# Designing a minibinder against a metalloregulation DNA-binding stress protein

The target was a metalloregulation DNA-binding stress protein from the Terrabacteria group, or possibly one domain of it. Its binding site combined a short loop, the helix following that loop, and a helix near the C-terminus.

Target sequence: MNLENVLNQQIADFNVLYTKLHRFHWYVKGPQFFTLHEKFEELYNETADYIDEYAERLLAIGGSPIATMKQFLQAATLSEDGNEQTSEEMVETLINDYTLLVKNLKNAVENAEAAHDHVTADLFIGTIGNIEKHIWMLKAALPVKTSVNA

Starting minibinder, 73 residues: SDPNDPSDPNSPAYRSFKRIHEEAKEATDEELDAIYERAPVGPGGSDEDYFPFPSEEDKEEFFDMLRAFRAFQ

Backbone model:
């Protein structure tokens, strides 16, 4: 996969996640409402920053960002679908989505390095570190019976 | 209206969980432990007799998430 397609896949996935985090922000219910309502907003604001940063990096290296909802859904690896009934299920979905994003970004680092684009690789590496911290935080926030599939 | 819906501003649940959230937001660890200790467990209700946590397990889960998110702030 060339580096332009790799960046556009990440842009697409961040757009899917951005919309999903808004849905979680709007529909979260239960005793954790205030805590999660606030956290989901923090995370979608961060996701919006990633969308812009990745699109502008792609422009800076001479590529063209995808920019329509149809294009995002066609390129994304994240599912927009979900049937989360509880706040716990929303947090579990977010952990799974972030885990997939980390996997994709680790492969993206290899693509950037193969292209000798160390600036783009650095962008991916910084994003990986930040998302892995979120995964750790979200897992710590789940009830005692929480497990993560390997 | 559901009295146990914390997303409904007119519910006793909303008022109870909002107050706990606001108190915990700037609490020290000692203050958070005190909030935990005095938070009542009991059947739901209305007004002054509302118990936000129907069990010790529900109470522990609520405060565990608060503690986790504080650790990453």
């Amino acid at each position: 996969m060339n580096l332009e397609n790799v960046l556009n896949q990440q842009i697409a996935d961040f757009n899917v996640l951005y919309t999903k985090l808004h849905r979680f922000h709007w529909y979260v219910k239960g005793p954790q409402f205030f805590t999660l309502h606030e956290k989901f907003e923090e995370l979608y604001n961060e996701t919006a920053d990633y969308i812009d940063e990745y699109a502008e990096r792609l422009l800076a290296i001479g590529g063209s960002p995808i920019a329509t909802m149809k294009q995002f859904l066609q390129a994304a690896t994240l599912s927009e679908d979900g049937n989360e009934q509880t706040s716990e299920e929303m947090v579990e979905t977010l952990i799974n989505d972030y885990t997939l994003l980390v996997k994709n970004l680790k492969n993206a680092v290899e693509n950037a390095e193969a292209a000798h684009d160390h600036v783009t690789a650095d962008l991916f590496i910084g994003t990986i570190g930040n998302i892995e911290k979120h995964i750790w935080m979200l897992k710590a926030a789940l009830p005692v019976k929480t497990s993560v599939n390997a | 209206s559901d009295p146990n819906d914390p997303s409904d501003p007119n519910s006793p649940a909303y008022r109870s969980f909002k107050r706990i959230h606001e108190e915990a937001k700037e609490a020290t660890d000692e203050e958070l432990d005190a909030i935990y200790e005095r938070a009542p467990v009991g059947p739901g209700g209305s007004d002054e007799d509302y118990f936000p946590f129907p069990s010790e397990e529900d109470k522990e889960e609520f405060f565990d998430m608060l503690r986790a998110f504080r650790a990453f702030q």

All structures and outcomes described here were predicted by computer, and none came from an experiment. Each round applied one or more replacements to the baseline, meaning the best design up to that point.

In the starting model, the binder's N-terminal loop lay against target Gly30 and Phe33, and its helix 1 ran past target Pro31, Phe34 and Glu38. Binder helix 3 spanned both target helices, including Thr35 and Leu36 on one and Met137 and Ala141 on the other.

## Helix 1 and the N-terminal loop

Round 1 tried K18I in helix 1, and predicted binding was much weaker. Binder Lys18 had rested against target Phe34, whereas the variant could not be placed reliably on the target. Lysine can lay its flexible carbon chain along a ring while keeping its charge in water, which a short, branched isoleucine may have been unable to imitate.

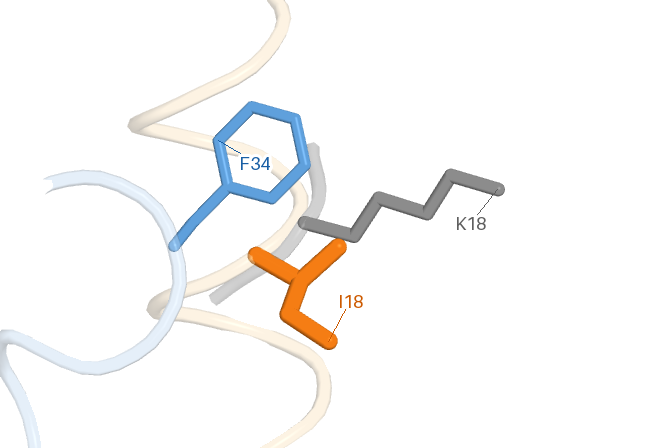
K18I beside target Phe34, with the old side chain in gray, the new one in orange and the target in blue. The close-ups each come from a single predicted structure, whose polar contacts are dashed; a bond that most other predictions lack is treated as absent in the text.

Y14L, also in helix 1, was computed to be strongly unfavorable in round 2. Binder Tyr14 had been another partner of target Phe34, and no dependable complex emerged with leucine. Hydrophobic character alone apparently did not substitute for the broad aromatic ring.

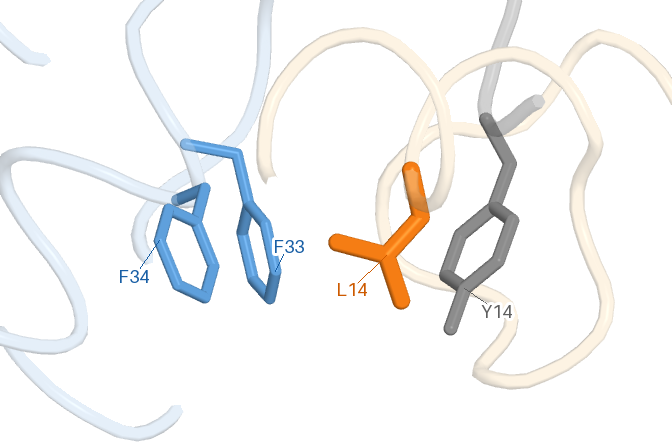
Y14L with target Phe33 and Phe34.

In round 3, the loop replacement P6K made predicted binding far weaker. Binder Pro6 had sat against target Gly30, and the variant's binding position was uncertain. Lysine may have loosened the loop or brought an unwelcome positive charge near target Lys29.

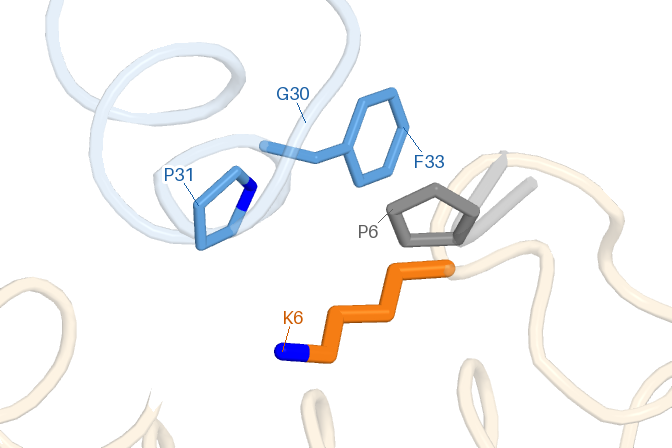
P6K near target Gly30, Pro31 and Phe33.

## Helix 3 across the target helices

Round 4 introduced F69V in helix 3, which was computed to be unfavorable. Binder Phe69 had reached between the target helices, touching Thr35, Leu36 and Lys39 on one side and Met137, Leu138 and Ala141 on the other. The variant had no trustworthy bound structure, but valine was probably too short to span that space.

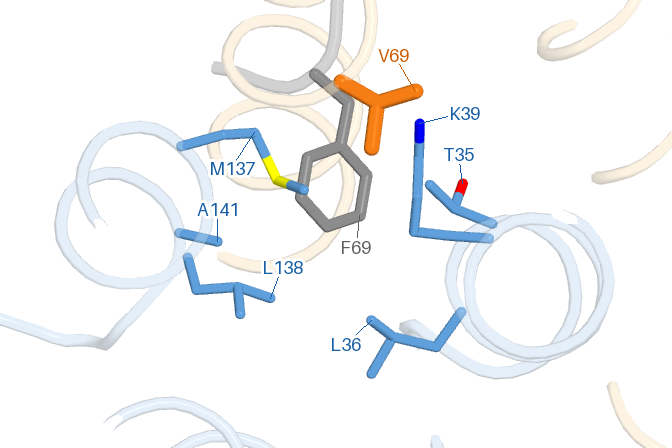
F69V among target Thr35, Leu36, Lys39, Met137, Leu138 and Ala141.

With F69P in round 5, predicted binding was weaker. The ring bridging the target helices was again gone, and the binding mode was unresolved. Proline also lacks a backbone amide hydrogen, so it may have disturbed the end of helix 3.

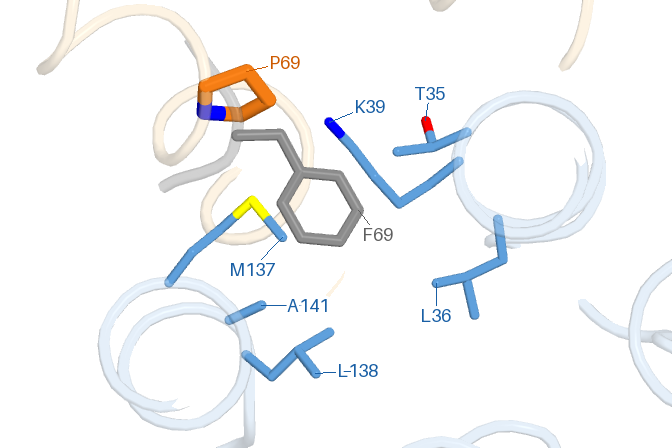
F69P laid onto the earlier design's pose, near target Thr35, Leu36, Met137 and Ala141.

Round 6 combined E56Q, E60D and E61A in helix 3, and the set was computed to be favorable. Binder positions 56 and 60 had no lasting contact with the target before or after. Ala61 kept the backbone hydrogen bond to target Gln32 but lost the contact Glu61 had made with target Pro143. Reduced negative charge or alanine's preference for helices might have helped, although no single replacement could be credited. All three entered the baseline.

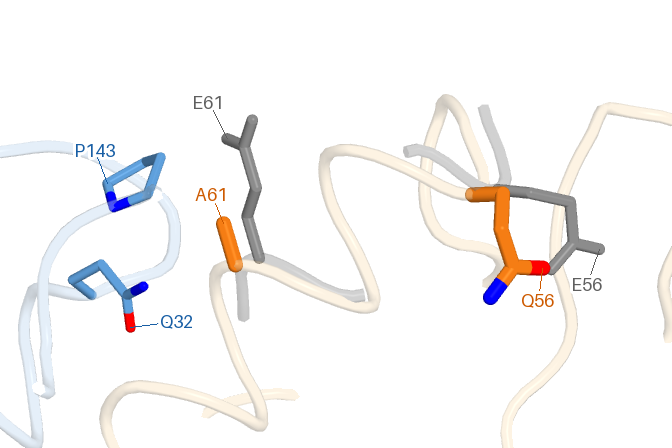
E61A and E56Q, shown with target Gln32 and Pro143.

F69Q followed in round 7 and gave much weaker predicted binding than the new baseline. The model no longer settled on a complex. A polar amide was presumably a poor partner for target Leu36, Met137 and Ala141, since burying it costs hydrogen bonds to water that those side chains cannot repay.

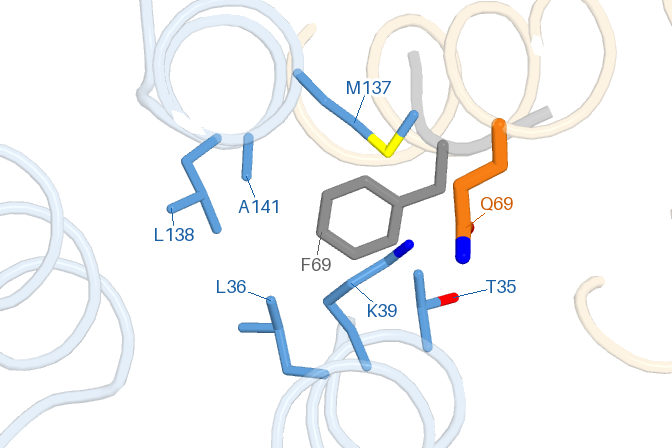
F69Q with target Thr35, Leu36, Lys39, Met137 and Ala141.

Round 8 tested F72I at the end of helix 3, a replacement computed to be highly unfavorable. Binder Phe72 had covered target Lys133, Trp136 and Met137, while the isoleucine variant found no convincing placement. A flat ring likely suited the tryptophan and its long-chained neighbors better than a compact, branched group.

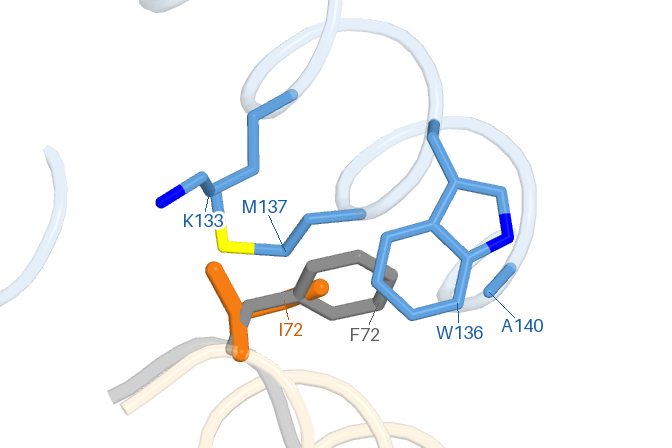
F72I beside target Lys133, Trp136, Met137 and Ala140.

## Around the target loop and Glu38

Round 9 brought together P6E in the loop with F17R and K25R in helix 1, and predicted binding was essentially unchanged. Binder Glu6 stayed against target Gly30 and hydrogen-bonded to its backbone, and Arg17 still met target Phe34, but both positions lost target Pro31. Arg25 preserved the salt bridge to target Glu38.

Elsewhere, binder Ser7 gained a hydrogen bond to target Lys29, while binder His21 and Ala61 picked up packing against target Glu38 and Pro31, respectively. Binder Leu66 and Ala68 lost touch with target Thr35 and Ala140. Gains and losses may have canceled, and the baseline was retained.

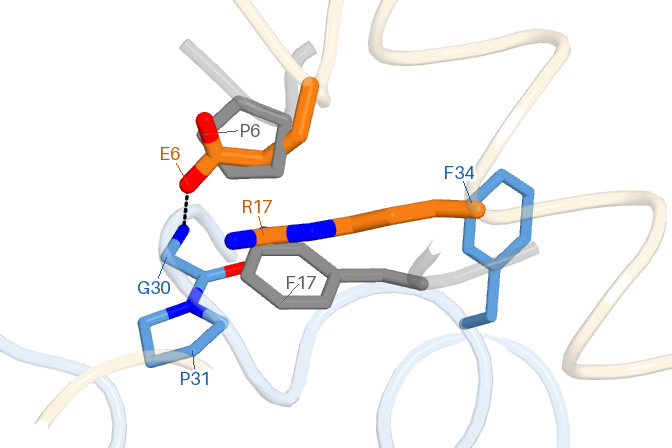
P6E and F17R with target Gly30, Pro31 and Phe34.

## The hydrophobic face of helix 3

Predicted binding became far weaker with F69W in round 10. Binder Phe69 had fitted between target Leu36 and Met137, and the variant yielded no reliable arrangement. Tryptophan's larger double ring may have exceeded the available room.

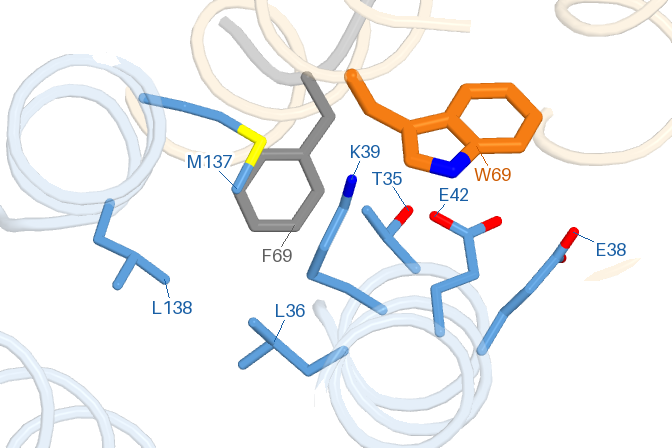
F69W with target Thr35, Leu36, Glu38, Lys39, Glu42 and Met137.

Round 11 joined K18R in helix 1, D49N in a loop and M65F in helix 3, a combination computed to be unfavorable. Binder Lys18 had touched target Phe34, Asp49 had no regular partner, and Met65 had nestled among target Gln32, Thr35, Leu36 and Ala141. A rigid ring might have fitted worse than flexible methionine, but the complex was uncertain and the replacements' effects could not be separated.

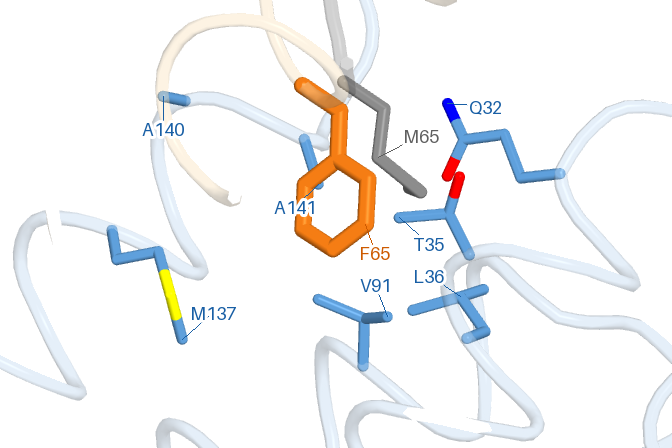
M65F amid target Gln32, Thr35, Leu36, Val91 and Ala141.

In round 12, F69Y was computed to be very unfavorable. Tyrosine added only a hydroxyl to the ring that had lain between the target helices, yet no well-defined complex remained. That suggested a snug, largely nonpolar space with little tolerance for extra length or polarity.

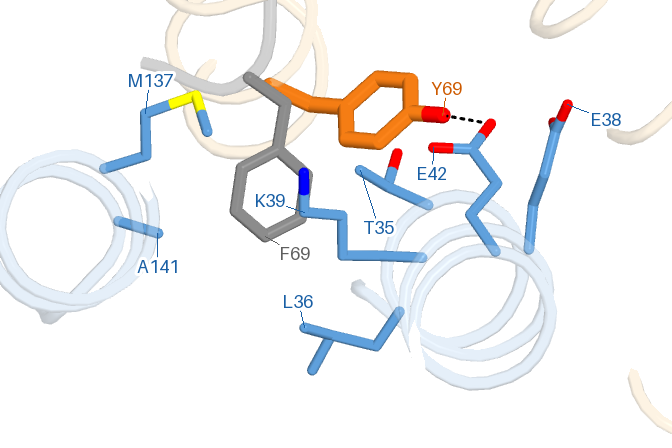
F69Y near target Thr35, Leu36, Lys39, Glu42 and Met137.

Round 13 made the replacement F72M, and predicted binding was much weaker. Whether methionine kept the ring's contacts with target Lys133, Trp136 and Met137 could not be established. Together with the isoleucine result, this pointed to a need for aromatic shape at binder position 72.

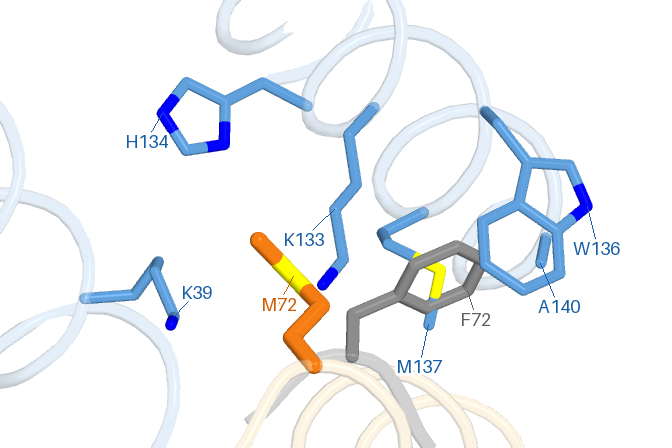
F72M with target Lys133, His134, Trp136, Met137 and Ala140.

L66Q in helix 3 led to weaker predicted binding in round 14. Binder Leu66 had leaned on target Thr35, and Gln66 formed a hydrogen bond to it instead. Binder Ser7, Lys25 and Phe72 also gained packing against target Phe33, Glu38 and Ala140, respectively. These additions did not account for the result, though the new hydrogen bond may have failed to repay the cost of taking glutamine out of water.

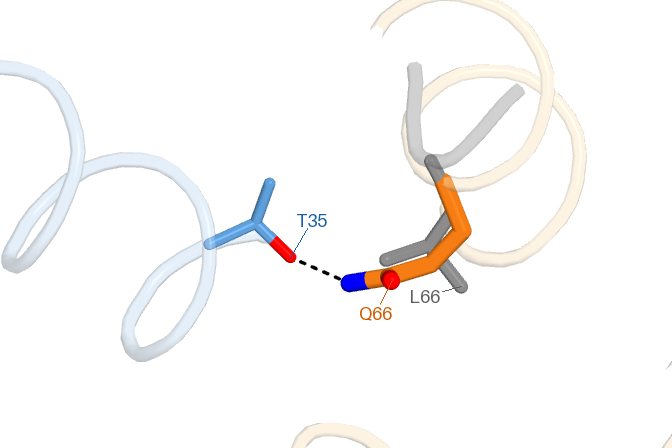
L66Q next to target Thr35.

## The Pro31 and Phe34 patch and its surroundings

Round 15 placed F17Y in helix 1, and predicted binding was stronger. Binder Phe17 had contacted target Pro31 and Phe34, whereas Tyr17 kept only Phe34. Binder Ser7 and Ala61 gained packing with target Phe33 and Gln32, while binder Leu66 and Ala68 lost target Thr35 and Ala140. Tyrosine may have preserved ring packing while offering a more water-compatible edge, although the contacts gave no clear explanation. F17Y was carried forward.

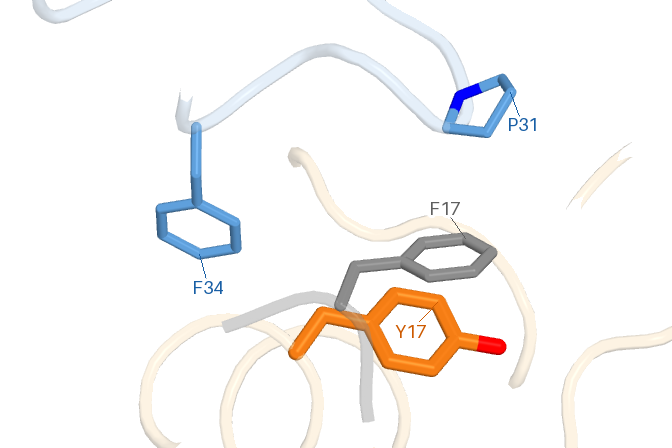
F17Y beside target Pro31 and Phe34.

Round 16 combined H21Y in helix 1 with F62M and F69W in helix 3, and was computed to be strongly unfavorable. Like the histidine before it, binder Tyr21 touched target Phe34 and Thr35 and hydrogen-bonded to Glu38. Binder Met62 likewise retained target Pro31. Trp69, however, left the hydrophobic pocket and lay against target Lys39 and Glu42.

Binder Lys25 also lost its salt bridge to target Glu38, and Ala61 its packing with target Gln32, though Leu66 regained target Thr35. F69W was the likeliest cause, given its effect alone in round 10, but the other replacements could have contributed.

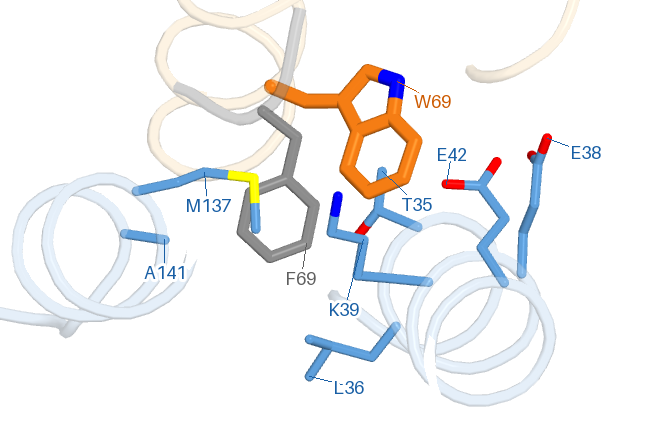
F69W shown against target Thr35, Leu36, Lys39, Glu42, Met137 and Ala141.

## Helix 3 and the loop leading into it

The loop replacement P52A was computed to be favorable in round 17. Neither proline nor alanine at this binder position made persistent contact with the target. Farther away, binder Tyr17 gained packing with target Pro31, and His21 with target Glu38. The effect was presumably indirect, perhaps because a less constrained loop let the helices settle differently. Ala52 became part of the baseline.

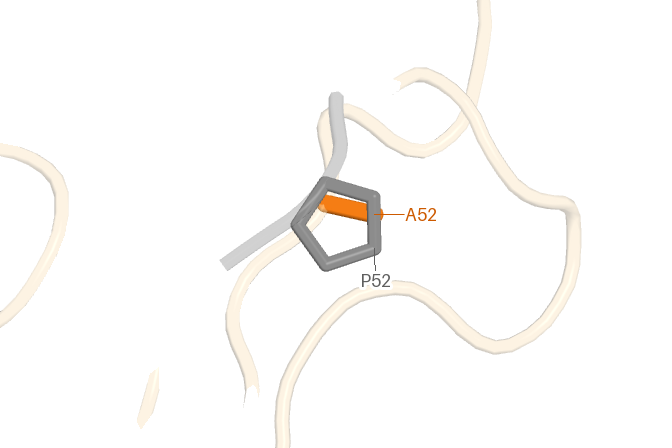
P52A in the binder, with no target residue near enough to be drawn.

Round 18 applied F62L, M65L and F72M along helix 3, leaving predicted binding far weaker. Binder Phe62 had met target Pro31, Met65 had bridged the target helices, and Phe72 had covered target Trp136, Met137 and Ala140. The variant could not be positioned with any certainty. F72M alone had been very unfavorable on an earlier baseline and may have been enough, so the effects of the two leucines remained unknown.

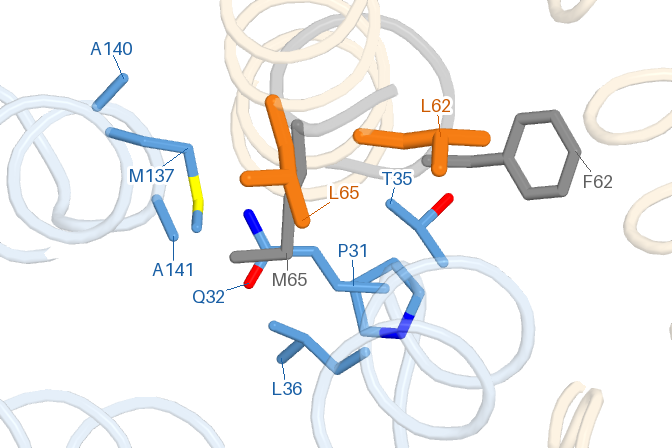
M65L and F62L with target Pro31, Gln32, Thr35, Leu36 and Ala141.

## The whole interface

The best design overall came from round 17 and carried F17Y, P52A, E56Q, E60D and E61A. Its predicted binding was far stronger than that of the starting design, and its interface was modelled with confidence.

Final sequence: SDPNDPSDPNSPAYRSYKRIHEEAKEATDEELDAIYERAPVGPGGSDEDYFAFPSQEDKDAFFDMLRAFRAFQ

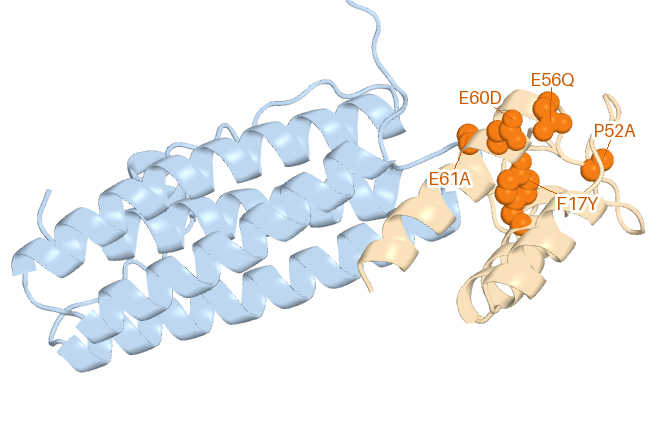
The final complex, with the target in pale blue, the binder in pale orange and the side chains that differ from the start as orange spheres.

The predictions favored phenylalanine at binder position 69, between the target helices, and at position 72, against target Trp136 and Met137. Smaller, larger and more polar residues were all unfavorable at 69, as were both nonaromatic residues tried at 72. Binder Met65 and Phe62 completed this hydrophobic face, although they were never replaced on their own.

Around target Phe34, the models preferred binder Tyr14 to leucine, Lys18 to isoleucine and Tyr17 to phenylalanine. Binder His21 and Lys25 supplied a hydrogen bond and a salt bridge to target Glu38, and a small alanine at binder position 61 sufficed for the backbone hydrogen bond to target Gln32.

The predictions also argued against lysine at binder position 6 and against trading Leu66 for glutamine, even with a hydrogen bond gained. Overall, they favored keeping the hydrophobic face of helix 3 intact and making modest changes around it, including in a loop away from the target.